# Design review: a minibinder against a Eubacteriales glutaredoxin

The target is a glutaredoxin from Eubacteriales, possibly one domain of the full protein, and the binder is a 94-residue minibinder.

Target sequence: MKKVIMYTTQTCPYCRSAKDFLKENKISYTEKNASADPQAQKEMASLNLRGVPSFLIGEEVVVGLDKEKILNLVDHRLVECPGCKAKLRLPNKKGKVKATCPKCGTDFNWEP

Starting binder: NSPKGRRLEFKLLQKKLLKEYLKGKKEGLSLEEIIKRVESSKDIVKLMKKMAKEETFETEETKNDKEAQAEYMYDTIMFSAEQTLKELDKKFNQ

The two are predicted to dock like this:
Amino acid sequence: MKKVIMYTTQTCPYCRSAKDFLKENKISYTEKNASADPQAQKEMASLNLRGVPSFLIGEEVVVGLDKEKILNLVDHRLVECPGCKAKLRLPNKKGKVKATCPKCGTDFNWEP
Amino acid sequence: NSPKGRRLEFKLLQKKLLKEYLKGKKEGLSLEEIIKRVESSKDIVKLMKKMAKEETFETEETKNDKEAQAEYMYDTIMFSAEQTLKELDKKFNQ
């Protein structure tokens, strides 16, 4: 499944809206704050990202909170195990997904 | 494998995660550094790969592709391990 990275800064006016959007849509992500992390600054520069929030989803770049593009690129959703309530990251594919919870061993089906 | 065998592997994984968390804390590592160490740990990775091959993770698109199923399941197991480490860090710092 594709990794989702959101790049932010200390004074990012739209980053709260981006975090709320990702949470509402059950998307797991890693936040990298370029104000606090020199490696994040280097990554943004190498990807030619000129603003925040920006996203790296797999190998694809999204500048700004382009909700439609983000939803089209993200290939996972966060799902709660029906047996133990653990948060799981499952592939967002058409049709039924058959999975086993790695925390409690419950077998279950999920439809996105 | 049987549901009992999967539960034993799950318990072994939890023991290994706890061990690596405590070791990393003694060394002064951050949670992020401990997660990265777990992601590259040969014995933990070997156990997760074994678990991923033994578990059911099937979509319509991967129904006939056991390697793709195992890759999805490995990602799910690794995400679960990271959540376990985060939970341990919360308890340790209370």

The site lies mainly on the target's strands and loops from K87 to D107, a lysine-rich stretch with nonpolar footholds at L90, P91 and P102. The starting binder pairs a short strand with target K98 and T100, flanked by helices 1 and 4. All structures and binding changes here come from computational prediction, not from laboratory measurement.

## 1. T56->I

T56->I, in the binder's strand, is predicted to stabilize the complex and is carried forward. Isoleucine keeps the backbone pairing with target T100, adds another hydrogen bond to it through the backbone, and packs against target K98, which binder E58's side chain releases. A branched, nonpolar residue plausibly suits both the strand and the lysine's aliphatic stem.

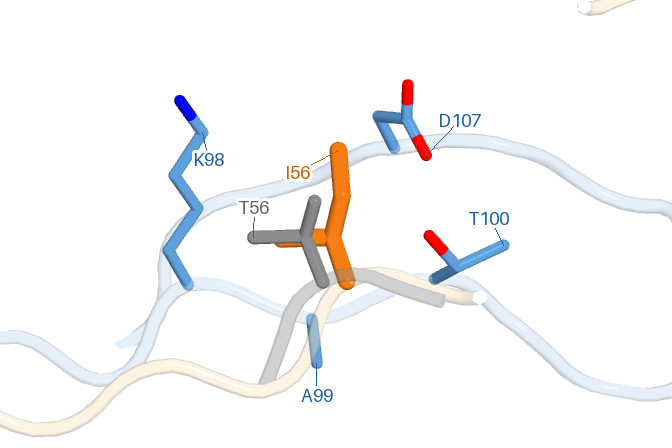
T56->I beside target K98, T100 and D107, with the old side chain gray, the new one orange and target residues blue. Dashes in these pictures mark polar contacts in a single prediction; the discussion ignores those that don't recur across predictions.

## 2. P3->K/F10->W

Predicted affinity increases with P3->K/F10->W in helix 1, and both join the parent sequence. Where proline had no lasting contact, K3 lies against target C104 and G105 and hydrogen-bonds to T106. W10 covers target P102 and K103, while binder R6 gains a hydrogen bond to the target's G105 backbone. The helix appears better seated on this loop, though neither mutation can take sole credit.

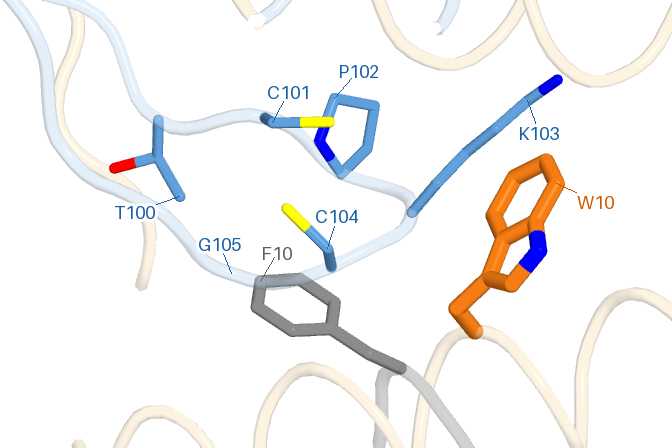
F10->W beside target T100 through G105.

## 3. W10->F/I56->K

W10->F/I56->K is expected to hurt and is dropped. F10 still reaches target P102, but K56 loses the packing on target K98 and the pairing with T100, and binder K3 disengages too. A positive charge near target K98 may be unfavorable, although the smaller ring could also contribute.

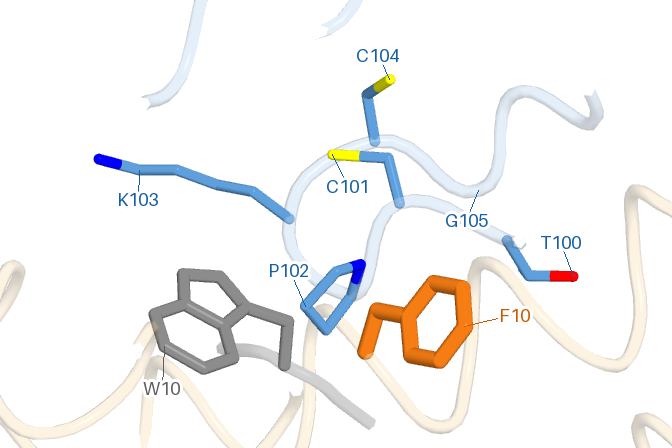
W10->F with target residues T100 through G105.

## 4. S40->K/E55->H

S40->K/E55->H is expected to help, and both mutations are kept. Position 40, in helix 2, has no consistent target contact in either form, and H55, just before the strand, rests on target T100 as glutamate did. The contacts do not explain the gain.

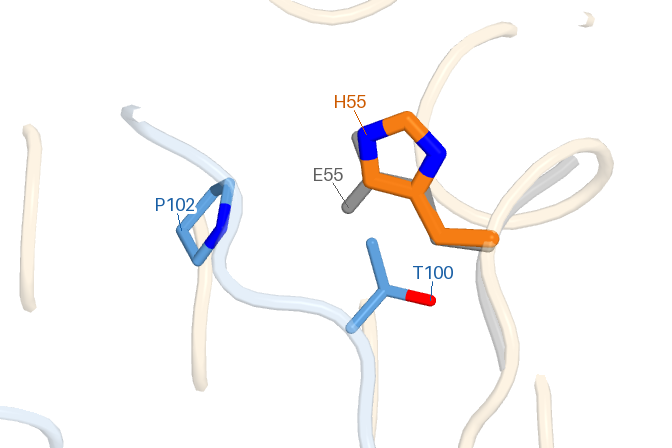
E55->H near target T100 and P102.

## 5. K3->P/W10->F

The double reversion K3->P/W10->F decreases predicted affinity, so the parent sequence stands. Proline only grazes target C104 and G105 and loses lysine's hydrogen bond to T106. F10 touches target P102 and K103 as tryptophan did, with a smaller ring. This supports design 2, again without separating the two positions.

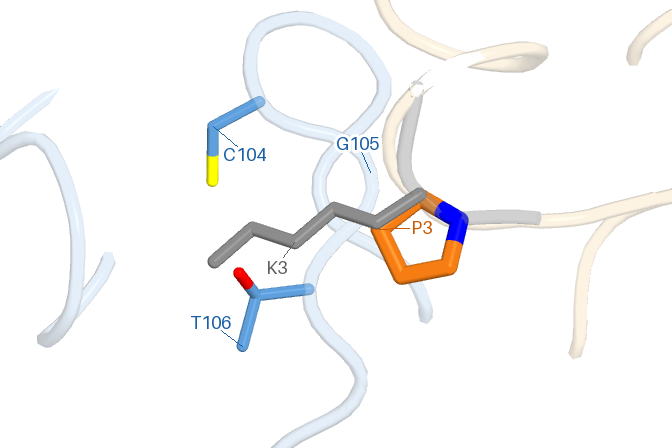
K3->P beside target C104, G105 and T106.

## 6. I77->Y/K86->H

I77->Y/K86->H, in helix 4, is predicted to destabilize the complex severely and is discarded. Y77 still meets target P102, but binder M73 no longer does. Position 86 loses only a marginal contact with target T30. One reading is that the bulky tyrosine crowds the packing around the proline.

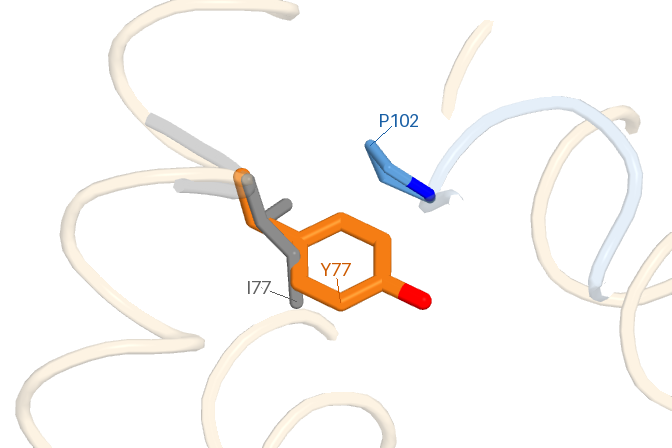
I77->Y next to target P102.

## 7. E58->I/E60->F

With E58->I/E60->F, predicted affinity decreases sharply, and neither mutation is kept. I58 gives up the backbone pairing with target K98 and contacts L90, while F60 settles against target K94. Binder T59 now pairs with target K98, and binder F57 with target T100, so the strand has slipped by one residue. Helix 1 also loses its polar links to target T106 and D107. The new hydrophobic side chains may favor a register that fits the rest of the interface poorly.

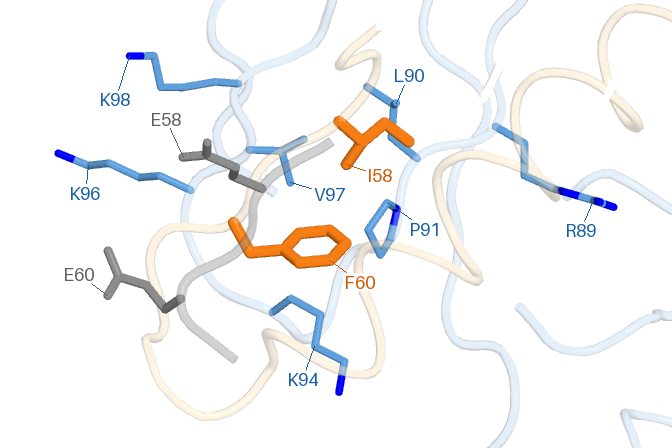
E58->I/E60->F near target L90, K94 and K98, with the old binder overlaid on the new pose.

## 8. H55->Q/D75->V

H55->Q/D75->V is predicted to destabilize the complex and is set aside. Q55 retains the contact with target T100. In helix 4, V75 still touches target M1 but cannot replace aspartate's salt bridge to target R89. That lost charge pair is a plausible cause, though it is not tested alone.

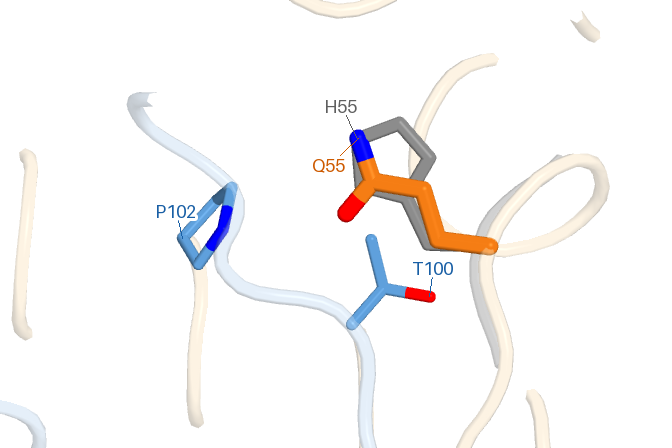
H55->Q near target T100 and P102.

## 9. H55->Y/F57->V

H55->Y/F57->V increases predicted affinity and becomes the parent sequence. The larger Y55 ring extends from target T100 to P102. V57 keeps target L90 and P91 while giving up V97 and A99, and binder T59 moves onto target P91 and K93. Better coverage of the prolines, or valine's preference for strands, may outweigh the losses, which include binder E61's salt bridge to target K93.

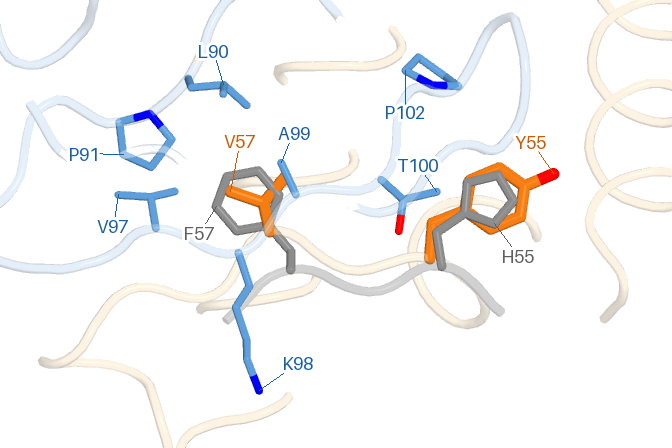
H55->Y/F57->V with target L90, P91, V97 through T100, and P102.

## 10. K3->R/F79->L

K3->R/F79->L is expected to hurt, leaving the parent sequence in place. Arginine reproduces lysine's contacts with target G105 and T106. In helix 4, however, F79 spanned target S28, L78, L88 and R89, whereas leucine reaches only R89. Losing the broad aromatic face is the likelier cost.

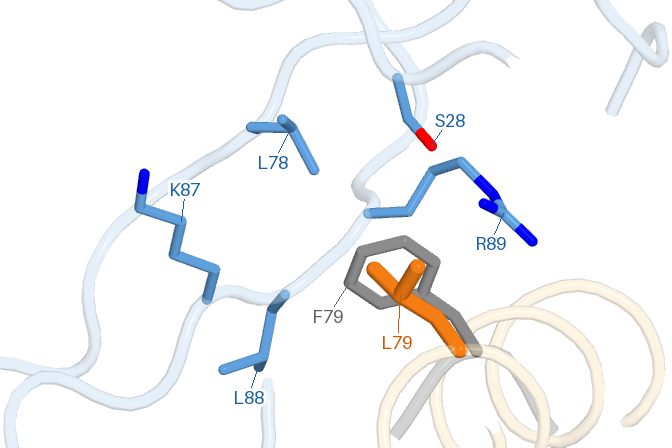
F79->L among target S28, L78, K87, L88 and R89.

## 11. E58->Y

E58->Y leaves predicted affinity essentially unchanged and is not adopted. Tyrosine both pairs with and packs against target K98, as glutamate did. Backbone pairing seems to matter more here than negative charge.

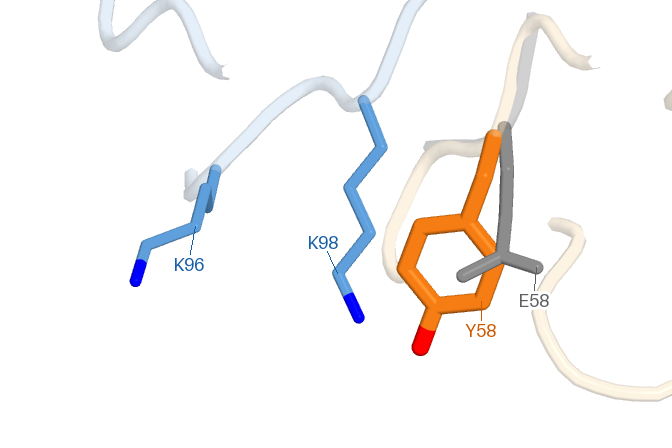
E58->Y beside target K96 and K98.

## 12. M73->Q

Predicted affinity decreases with M73->Q in helix 4, so methionine stays. Glutamine loses the contact with target P102, and a new hydrogen bond from binder Y55 to that proline's backbone does not make up for it. As a lone mutation, this is good evidence that the model prefers nonpolar packing here.

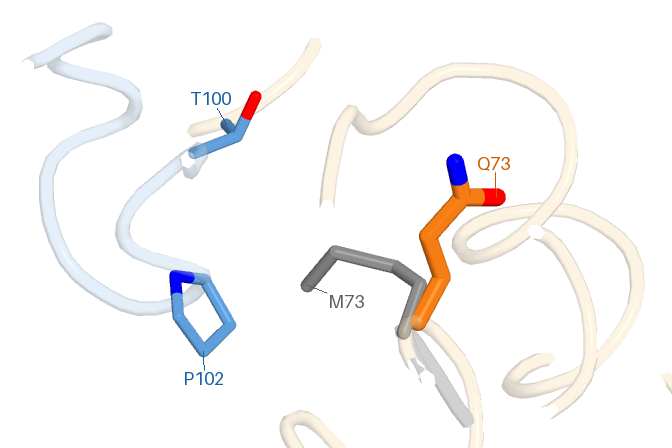
M73->Q near target T100 and P102.

## 13. K3->R/I56->E

K3->R/I56->E is predicted to be about neutral and is not carried forward. R3 holds target G105 but loses T106, while E56 preserves isoleucine's packing on target K98 and hydrogen bonds to T100. Position 56 apparently need not be hydrophobic, and an acid may suit the nearby target K98 better than the lysine of design 3 does.

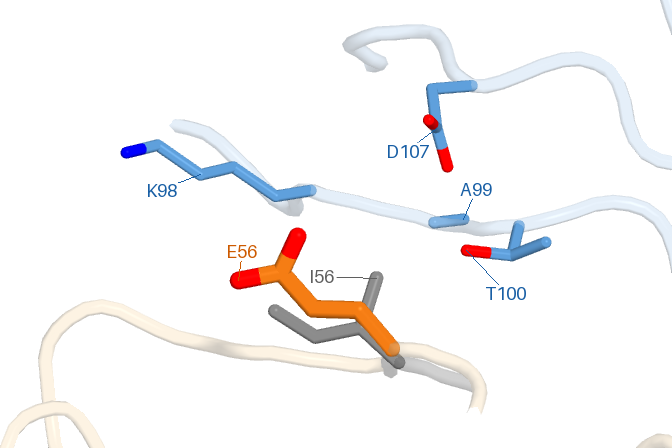
I56->E beside target K98, A99, T100 and D107.

## 14. Y72->L

Y72->L, in helix 4, is expected to make little difference, and tyrosine remains. Leucine keeps the contact with target P91 and loses the one with M1, which therefore looks dispensable at this position.

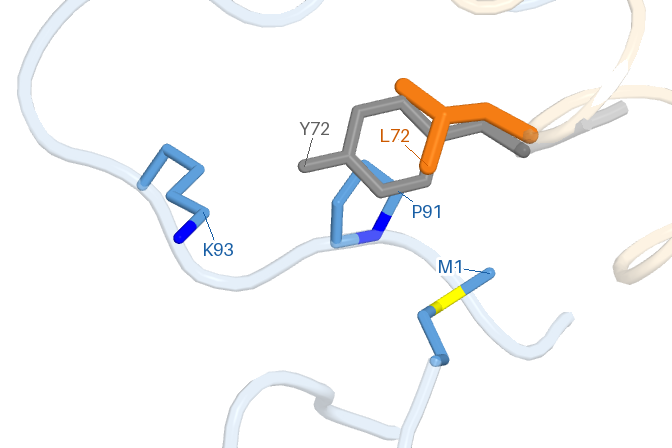
Y72->L with target M1, P91 and K93.

## 15. W10->L/D75->Y

W10->L/D75->Y is expected to hurt badly and is dropped. L10 touches target P102 and C104 but no longer K103, and binder K3 lets go of target G105 and T106. Y75 loses target M1 and trades the salt bridge with target R89 for a backbone hydrogen bond. Disturbing both flanking helices at once may account for the size of the loss.

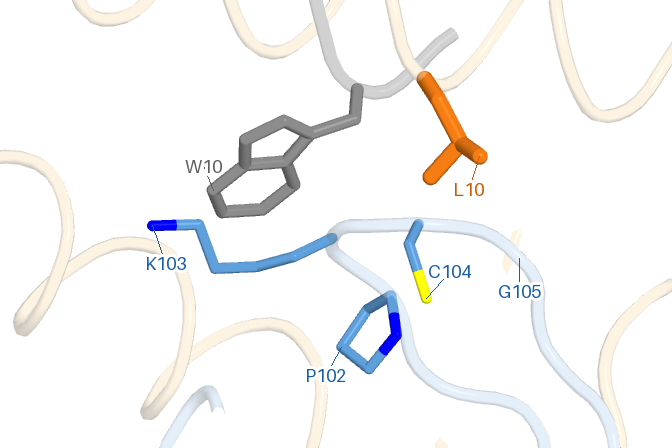
W10->L beside target P102 through G105.

## 16. E32->S

Predicted affinity holds about level with E32->S in helix 2, and the parent sequence is retained. Serine removes a negative charge close to target D37 and makes no lasting contact of its own. Any repulsion there is probably weak.

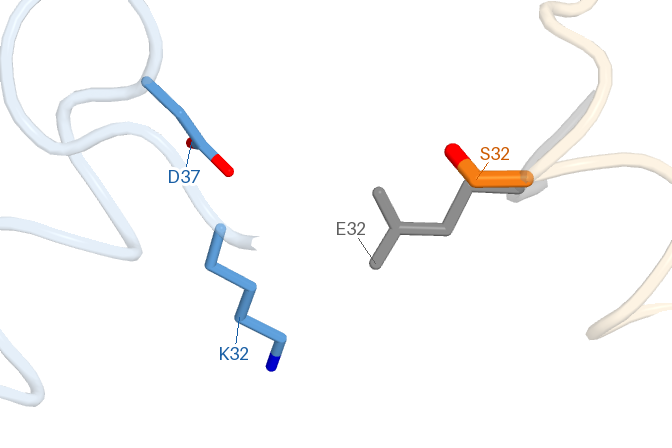
Binder E32->S near target K32 and D37.

## 17. R6->I/E87->A

R6->I/E87->A is predicted to destabilize the complex and is not kept. In helix 1, I6 lies against target P102 and G105 but cannot form arginine's salt bridge to D107 or its hydrogen bond to the G105 backbone. Binder K3 also loses target T106. Position 87 has no stable target contact before or after, so suspicion falls on the missing arginine.

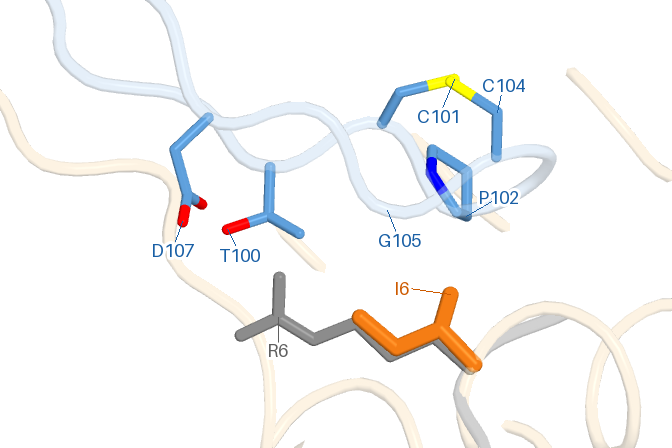
R6->I among target T100, P102, G105 and D107.

## 18. V57->M/Y72->E

V57->M/Y72->E has no clear effect on predicted affinity and is not adopted. M57 adds target A99 to the contacts with L90 and P91. E72 keeps target P91, loses M1 and forms a salt bridge with K93. These gains may be offset as binder E58 and E60 lose their packing on target K98 and G95.

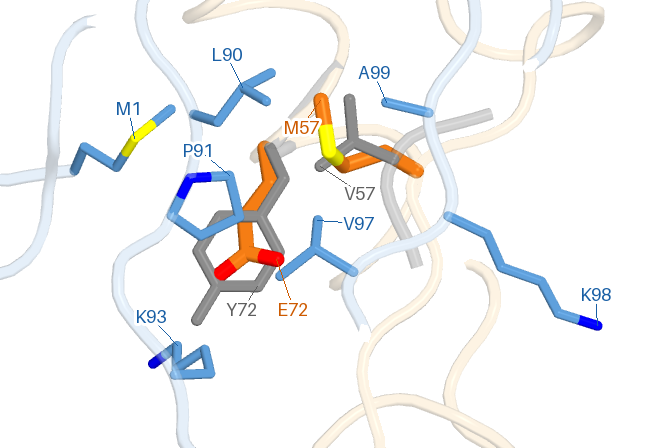
V57->M/Y72->E with target M1, L90, P91, K93 and A99.

## 19. R6->T/D75->S

Predicted affinity decreases with R6->T/D75->S, so the parent sequence stands. T6 touches target P102, C104 and G105 without bridging to D107, and S75 only brushes target M1 and R89. Binder K3 again loses target T106. The lost salt bridges offer an explanation consistent with designs 8 and 17, though their separate contributions are unknown.

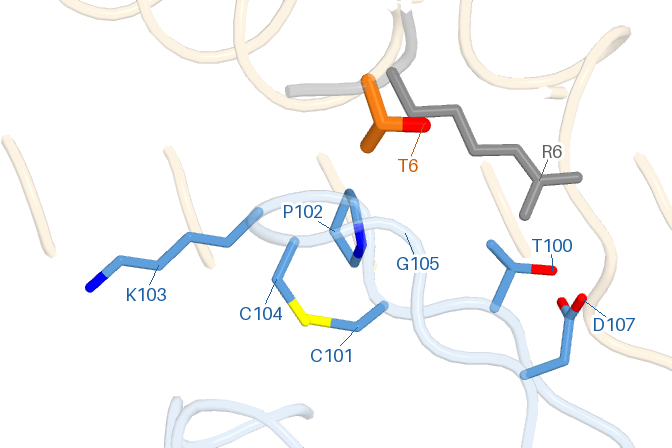
R6->T beside target T100 through G105, and D107.

## The final design

Design 9 is the best overall, differing from the start by P3->K/F10->W/S40->K/E55->Y/T56->I/F57->V. It is predicted to bind far better than the starting binder, and its interface is modelled with confidence.

Final binder: NSKKGRRLEWKLLQKKLLKEYLKGKKEGLSLEEIIKRVEKSKDIVKLMKKMAKEYIVETEETKNDKEAQAEYMYDTIMFSAEQTLKELDKKFNQ

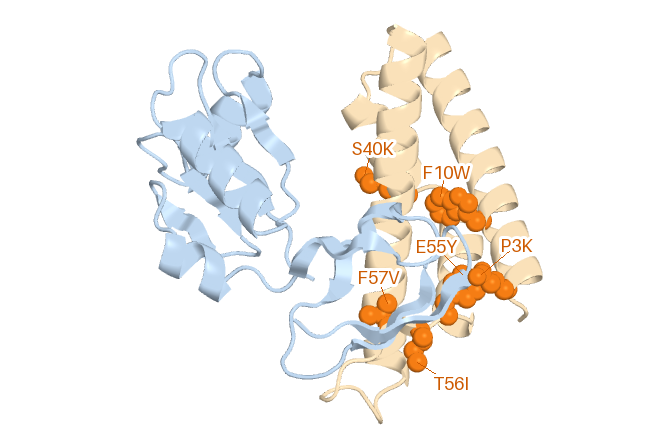
The final complex, with the target pale blue, the binder pale orange and side chains that differ from the start as orange spheres.

## What this target wants

The predictions favor a short binder strand whose positions 56 and 58 pair with the backbones of target T100 and K98. Isoleucine or glutamate fits at 56, and glutamate or tyrosine at 58. Between them, valine or methionine at 57 covers target L90 and P91.

Around target P102, they favor aromatic and nonpolar binder residues: W10, Y55, M73 and I77. Binder F79 supplies a broad ring for the patch around target L78 and L88. The preferred polar anchors are binder R6 to target D107, binder D75 to target R89, and a long basic residue at binder position 3 beside target G105 and T106. Binder positions 32 and 72 tolerate the replacements tried.

The predictions argue against removing either salt bridge, shrinking the rings at binder 10 or 79, or placing proline at 3, lysine at 56, glutamine at 73, tyrosine at 77, or hydrophobic residues at both 58 and 60. Of these cautions, only the one at position 73 rests on a single mutation; the others are inferred from paired changes.